# Side-chain swaps in a minibinder against a halobacterial output domain

The target is a halobacterial output domain-containing protein from Halorubrum.

Target sequence: MKEANQNISNHVAKETPEVRATYDWDSTPPSTGVVEVVSSATGREPLALPQLYGAIDSDALDTLFRSSTVETSLTFAFADCEVTVTGDGEVVAKLDSDLDSGR

Starting binder sequence: SEAEARVEVFLALLREPPTSERERRLAERAIRRVEESVGRSPEARARLAGRYLLELVAKALERRAPGGNRITTPEVDPEDEPRLAEFERLLQ

The two are predicted to dock like this:
Amino acid sequence: MKEANQNISNHVAKETPEVRATYDWDSTPPSTGVVEVVSSATGREPLALPQLYGAIDSDALDTLFRSSTVETSLTFAFADCEVTVTGDGEVVAKLDSDLDSGR
Amino acid sequence: SEAEARVEVFLALLREPPTSERERRLAERAIRRVEESVGRSPEARARLAGRYLLELVAKALERRAPGGNRITTPEVDPEDEPRLAEFERLLQ
């Protein structure tokens, strides 16, 4: 009966390739949220990241989610992550192992 | 109402300067379509205005990173589909 060690739920909480956070787009620009979540997911300081403007037009990103409904989402590549931004305030960054091999 | 306030926000964003004369004309067309929709509910007008704005912004994102973006958009009211499809085509 050692299967009672199912208290090892720590394995589920350790999915390090994915970081997510929730923001209020009325208070925080989506572009700011993207940088913060990707910084966390990659372990790199924001100043060490590529400029977001090189991957996506940050003004267009901010305008899109300021105008969008909860149902709108956008997924794009930035800083070796697949990043998803949603109209309800969520940002998700996933380290993309496929991109590690393609520079 | 909240929907009426949202229409006004979207119209103000559509009036922000675009990068090209062609995009300016398309934004002005979008504004006219929203103004012509005055007989519809504020919610329907907000969906229409928001969709025009989304189309313009999505084009700007695609220009910056072709093929690298996926966008999930709200459903379009059926009566708006023909004009929105024409608008998308003109954006190309």

Every structure and binding outcome described here is a computational prediction, not a measurement.

## 1. Positions 71 and 72

Two swaps in the starting binder, I to Y at position 71 and T to A at position 72, give a large predicted loss of affinity. In the binder's strand, I71 rests on target L74, while T72 forms backbone and other hydrogen bonds with target S73. The variant cannot be placed reliably on the target, and neither swap can be blamed separately. The starting binder remains the parent sequence, the best design so far, from which each variant is made and against which it is judged.

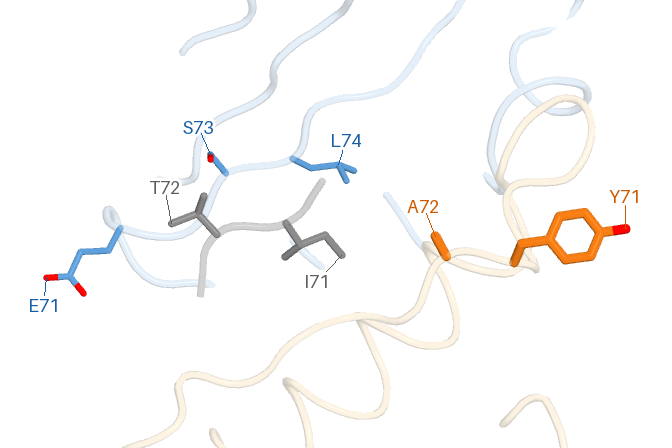
I to Y at position 71 and T to A at position 72 beside target E71, S73 and L74, with old side chains gray, new ones orange and target residues blue. Only one of the repeated predictions is pictured each time, with dashes for its possible hydrogen bonds; the discussion ignores those that don't recur across predictions.

## 2. Position 57

With V to P at position 57, predicted affinity is much lower. V57 projects from the binder's third helix onto target A60, T63 and L64, and no dependable binding arrangement emerges without it. Proline lacks the amide hydrogen needed for helical hydrogen bonding, so it probably distorts the helix as well as changing the packing.

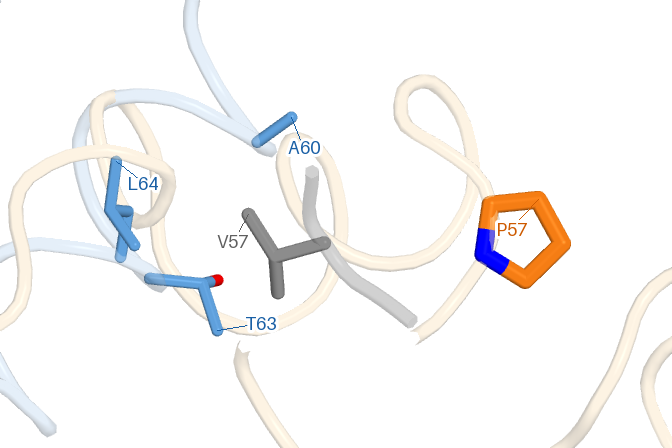
V to P at position 57, with target A60, T63 and L64.

## 3. Position 74

Swapping P to Y at position 74 leaves predicted affinity about the same. The binder's loop proline only grazes target T69, E71 and T72, whereas tyrosine settles against target T72. The binder shifts, making new contacts through its first helix while giving up others, including some from its third. These changes may offset each other, and the swap is not kept.

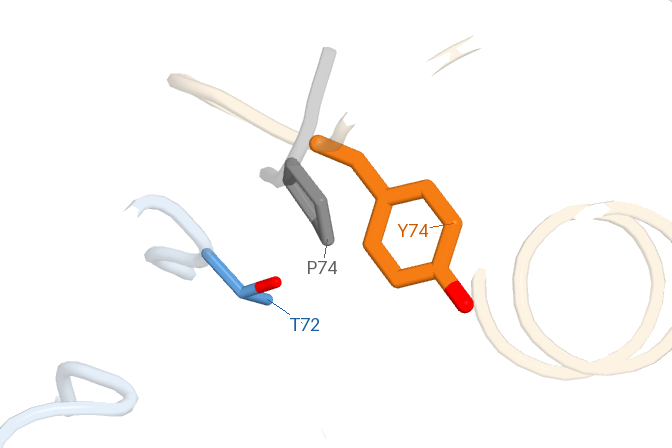
P to Y at position 74 beside target T72, with the old binder superimposed on the new pose.

## 4. Position 50

The swap of G to R at position 50 brings a predicted gain. Glycine, in the binder's third helix, has no consistent contact with the target, but arginine reaches far enough to hydrogen-bond with target T69. That reach, perhaps with arginine's greater preference for helices, appears to outweigh a lost contact between binder L54 and target L64. This variant becomes the parent sequence.

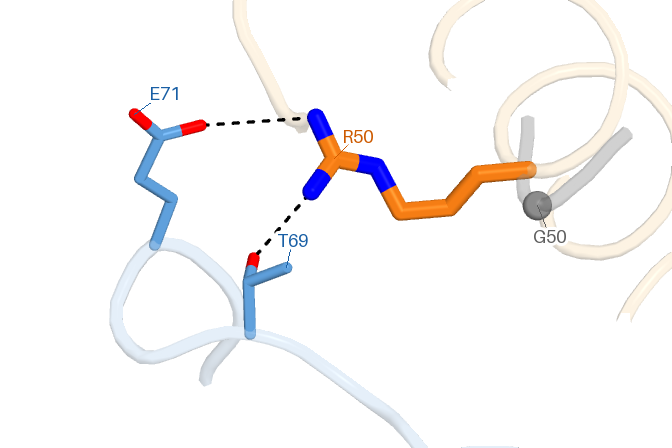
G to R at position 50, with target T69 and E71.

## 5. Positions 53 and 74

Combining L to I at position 53 with P to A at position 74 lowers predicted affinity sharply. In the parent sequence, helical L53 only brushes target T63, and P74 is similarly peripheral to target E71 and T72. The variant has no reliable placement, which such light contacts do not explain. A β-branched residue in the helix or a looser loop might disturb the binder's own shape.

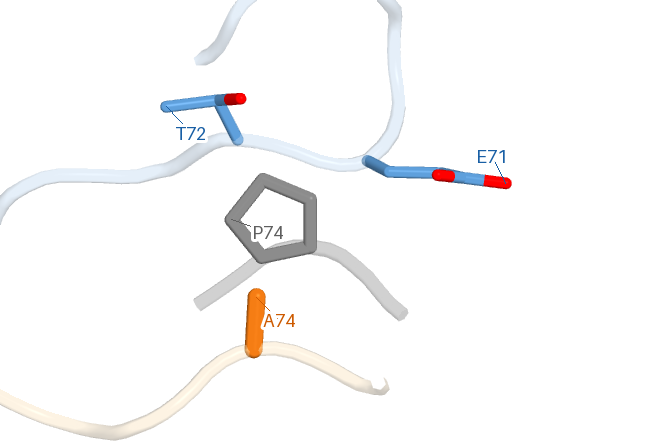
P to A at position 74, with target E71 and T72.

## 6. Positions 17 and 69

Together, P to F at position 17 and N to V at position 69 produce a large predicted gain. In the binder's first helix, phenylalanine covers target A60 and T63, where proline had no lasting contact. In the loop, valine keeps asparagine's contact with target L74 but offers it a nonpolar surface. Binder L54 and L61 also pick up target L64, although binder T72 loses a hydrogen bond to target S73. Either swap could improve hydrophobic burial, and both enter the parent sequence.

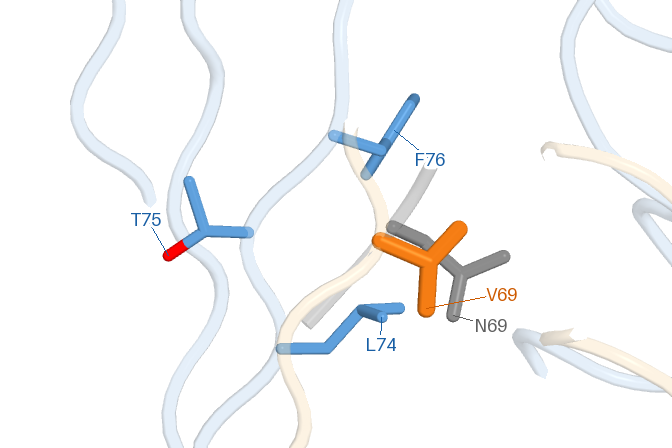
N to V at position 69, with target L74, T75 and F76.

## 7. Position 70

After R to E at position 70, predicted affinity is essentially unchanged. Glutamate gives up arginine's packing against target T75 but preserves the backbone hydrogen bond to it, and binder P66 gains contact with target A55. Tolerance of a charge reversal suggests that this strand position works mainly through its backbone. The parent sequence retains arginine.

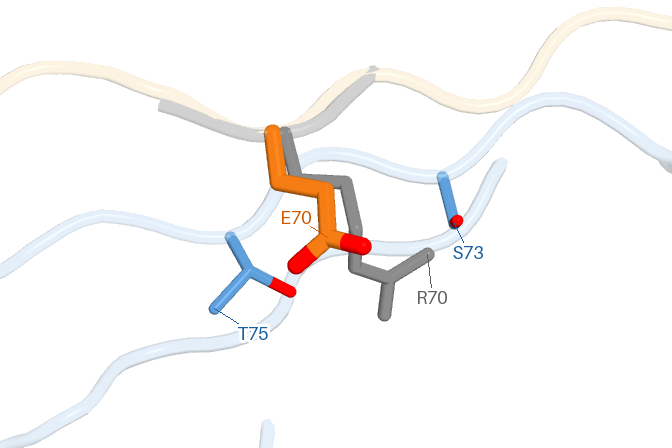
R to E at position 70, with target S73 and T75.

## 8. Positions 64 and 69

Pairing R to K at position 64 with V to H at position 69 makes little difference to predicted affinity. Lysine, in the third helix, keeps arginine's positive charge and its contact with target D57, adds target G54 and I56, and hydrogen-bonds to the backbone of target Y53. Histidine meets target L74 as valine does. Binder L54 and L61 both lose target L64, which may cancel any benefit, and neither swap is carried forward.

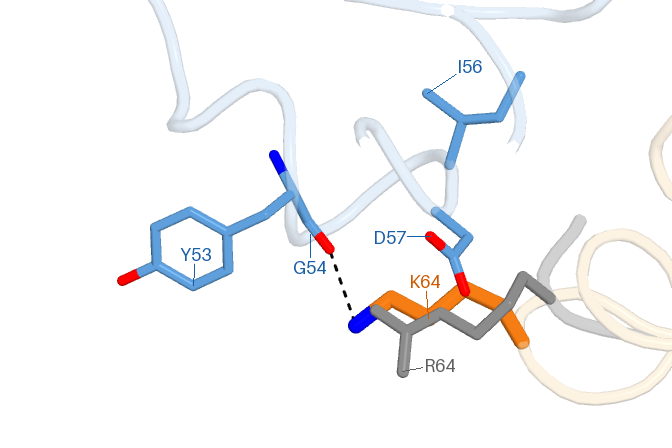
R to K at position 64, with target Y53, G54, I56 and D57.

## 9. Position 74

The variant with P to H at position 74 has lower predicted affinity. Both residues lie against target E71, and binder T73 even gains a hydrogen bond to target T72, so the contacts do not account for the result. Nor is it simply a need for proline, since tyrosine is tolerated in an earlier parent sequence.

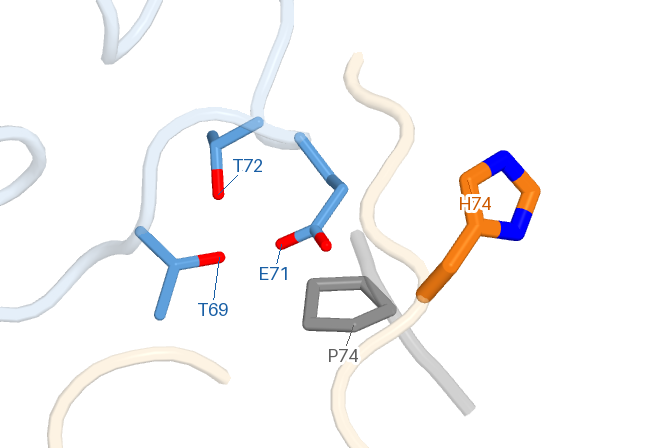
P to H at position 74, with target T69, E71 and T72.

## 10. Position 71

Changing I to H at position 71 causes a large predicted loss. Histidine still touches target L74, but the binder moves: its F17 leaves target T63 and meets target D57, while its R50 and L53 lose their packing against target S67. A flat, polar ring is probably a poor substitute for isoleucine, which suits both a strand and a leucine partner. The earlier variant containing tyrosine here fits this reading.

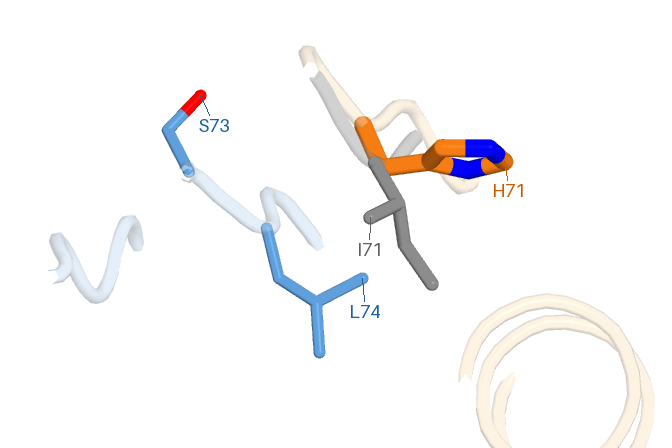
I to H at position 71, with target S73 and L74.

## 11. Positions 65 and 70

When A to F at position 65 accompanies R to W at position 70, predicted affinity falls. The loop alanine scarcely reaches target A55, whereas phenylalanine engages target P50, L52 and F78. Tryptophan holds the backbone hydrogen bond to target T75 but loses the packing there. The binder also shifts, shedding the contact of its F17 with target T63 and those of its R50 and L53 with target S67. The new hydrophobic patch may come at the expense of the established fit, though neither swap is tested alone.

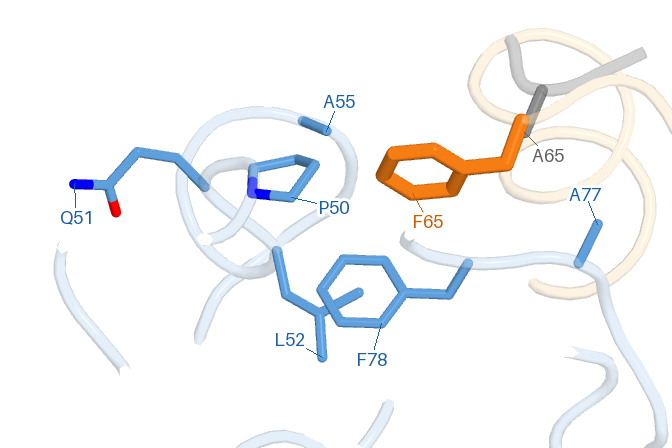
A to F at position 65 beside target P50, Q51, L52, A55, A77 and F78, with the old binder superimposed on the new pose.

## 12. Position 61

With L to S at position 61, the predicted loss is large. The leucine extends from the binder's third helix into a nonpolar cluster of target I56, A60, L61 and L64. Serine merely skims target A55 and I56, and the binder changes position. A small, polar side chain probably leaves this hydrophobic surface poorly covered.

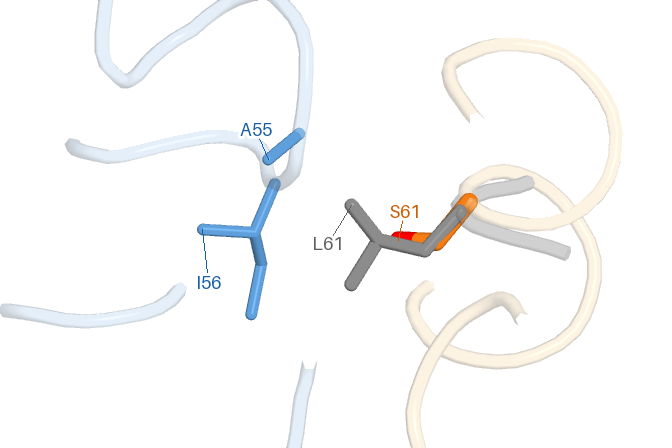
L to S at position 61 beside target A55 and I56, with the old binder superimposed on the new pose.

## 13. Position 60

With A to R at position 60, predicted affinity is higher. Alanine makes no persistent contact from the third helix, but arginine lies against target D57 and forms a salt bridge with it. Reaching this acidic residue with a positive charge is the likely benefit. Binder P66 and P74 also gain contacts with target A55 and T69, respectively, while binder L54 loses target L64. The swap joins the parent sequence.

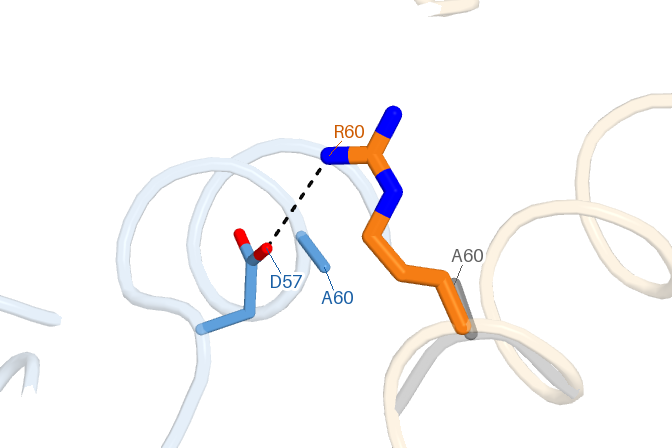
A to R at position 60, with target D57 and A60.

## 14. Position 68

Swapping G to F at position 68 makes predicted affinity much lower. The loop glycine sits at the fringe of target T75 and F76, and phenylalanine adds only a glancing approach to target A77. Meanwhile, binder R64 loses its salt bridge with target D57, and binder L13 parts from target R66. The loop may need a backbone conformation that glycine adopts most easily.

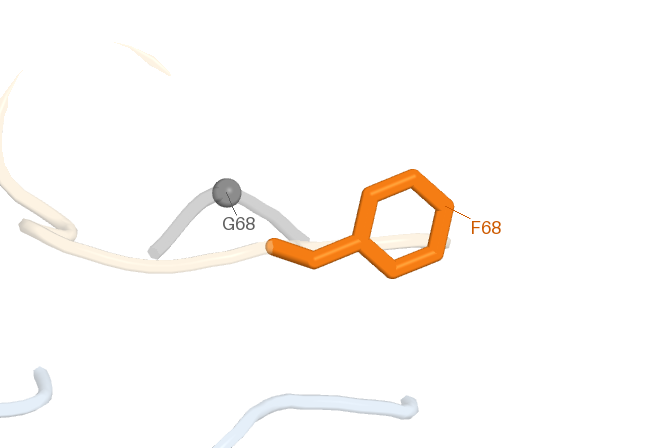
G to F at position 68, with no target residue near enough to be drawn.

## 15. Positions 66 and 71

A variant carrying P to H at position 66 and I to H at position 71 shows a large predicted loss. The binder's loop gives up proline's contact with target A55, while histidine in the strand stays against target L74. Because the swap at position 71 is very costly alone in an earlier parent sequence, it could explain this result, leaving the effect at position 66 unresolved.

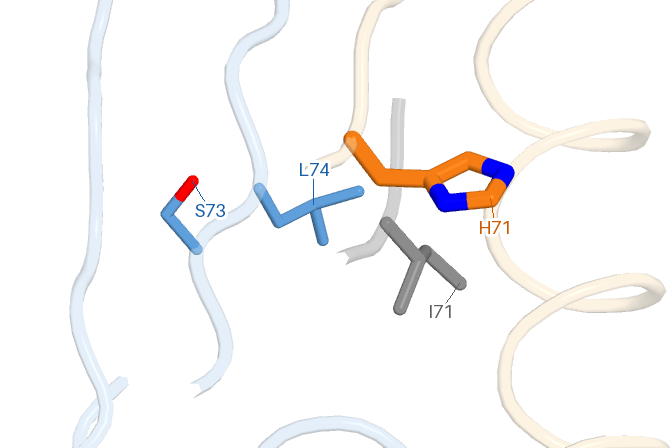
I to H at position 71, shown beside target S73 and L74.

## 16. Positions 17 and 68

The combination of F to L at position 17 and G to P at position 68 lowers predicted affinity. Where phenylalanine spans target A60 and T63, the smaller leucine hardly reaches T63. Proline, like glycine, only skirts target T75 and F76, but neighboring binder V69 loses target L74. Reduced helix packing, a constrained loop or both could be responsible.

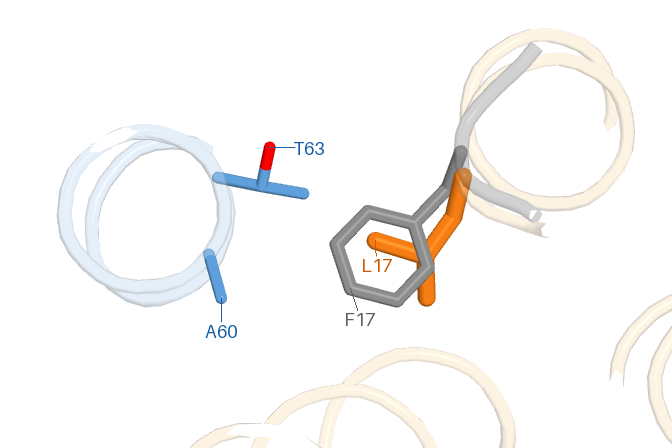
F to L at position 17, with target A60 and T63.

## 17. Positions 13 and 61

With L to Q at position 13 and L to I at position 61, predicted affinity holds roughly level. In the first helix, glutamine replaces leucine's packing against target R66 with faint contacts to target T63, R66 and S67. Isoleucine preserves the contacts with target I56, A60 and L64, suggesting that a similarly sized aliphatic residue suffices there. Neither swap is retained.

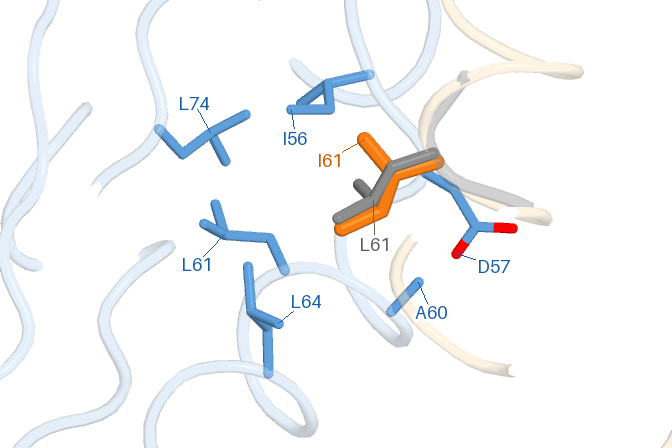
L to I at position 61, with target I56, D57, A60, L61, L64 and L74.

## 18. Position 68

The swap of G to M at position 68 leads to a large predicted loss. Methionine remains as marginal to target T75 and F76 as glycine and just grazes target A77, while binder L13, P66 and P74 lose contacts. A flexible side chain thus fares as poorly as an aromatic one, supporting the inference that this loop depends on glycine's small size or backbone freedom.

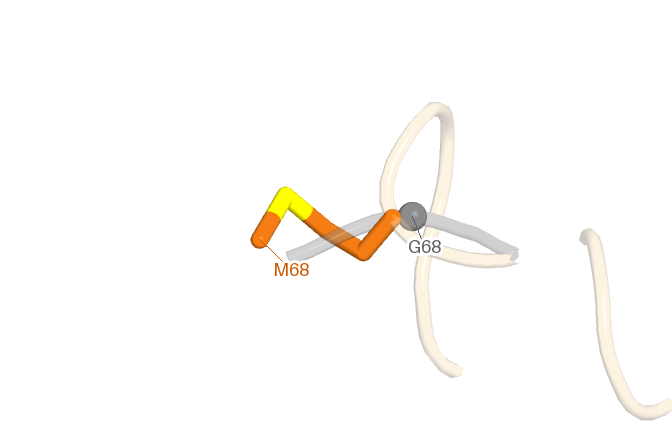
G to M at position 68, with no target residue close enough to appear.

## 19. Position 61

After L to Y at position 61, predicted affinity drops steeply. Tyrosine meets target L52 and F76 instead of leucine's partners, target I56, A60 and L64. The binder is displaced, and its L13, F17 and R50 lose target R66, T63 and S67, respectively. Taken with serine and isoleucine, this suggests a site that selects for both size and nonpolar character.

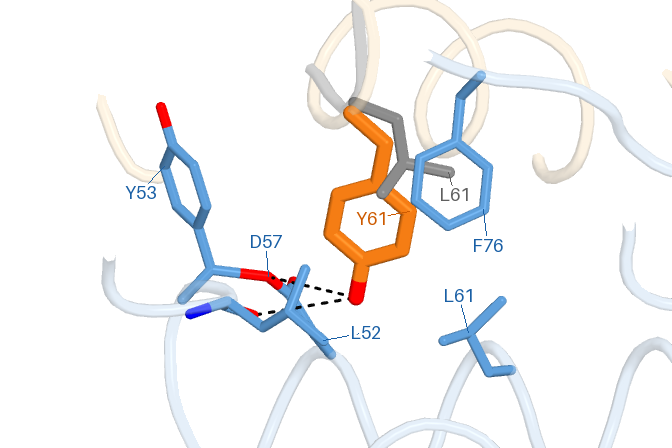
L to Y at position 61 beside target L52, Y53, D57, L61 and F76, with the old binder superimposed on the new pose.

## The resulting design and the target's preferences

The best design overall is variant 13, with much higher predicted affinity than the starting binder. It carries P to F at position 17, G to R at position 50, A to R at position 60 and N to V at position 69. Its interface is modelled with confidence.

Final binder sequence: SEAEARVEVFLALLREFPTSERERRLAERAIRRVEESVGRSPEARARLARRYLLELVAKRLERRAPGGVRITTPEVDPEDEPRLAEFERLLQ

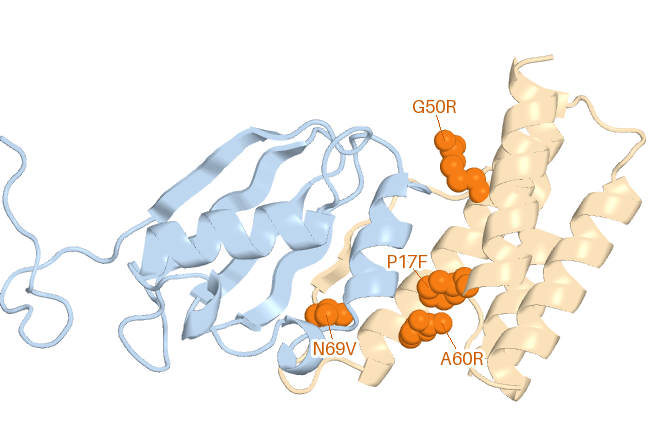
The final complex, with the target pale blue, the binder pale orange and side chains that differ from the start as orange spheres.

The predictions favor a hydrophobic center in which binder F17, V57 and L61 together cover target I56, A60, T63 and L64. Position 61 suits leucine or isoleucine, and position 57 is well served by valine. Phenylalanine is the best-supported choice at position 17, although it is never varied alone. Around this center, long basic side chains are favored: binder R60 and R64 form salt bridges with target D57, and lysine appears acceptable at position 64. Binder R50, first modelled with a hydrogen bond to target T69, finally rests against target S67, as do binder F10 and L53.

A second contact region pairs the binder's strand with the target's. Binder positions 70 and 72 make backbone hydrogen bonds to target T75 and S73, and position 70 accepts either charge. Binder V69 and I71 supply nonpolar packing against target L74, with position 71 appearing the more selective. The loop leading into this strand does best with glycine at position 68, despite its minimal contact.

The predictions argue against proline at helical position 57, a small polar or large aromatic residue at position 61, histidine at position 71 or 74, and replacement of glycine at position 68. They tend to favor added contacts that leave the binder seated as it is, with its helices on the hydrophobic patch and its strand paired with the target.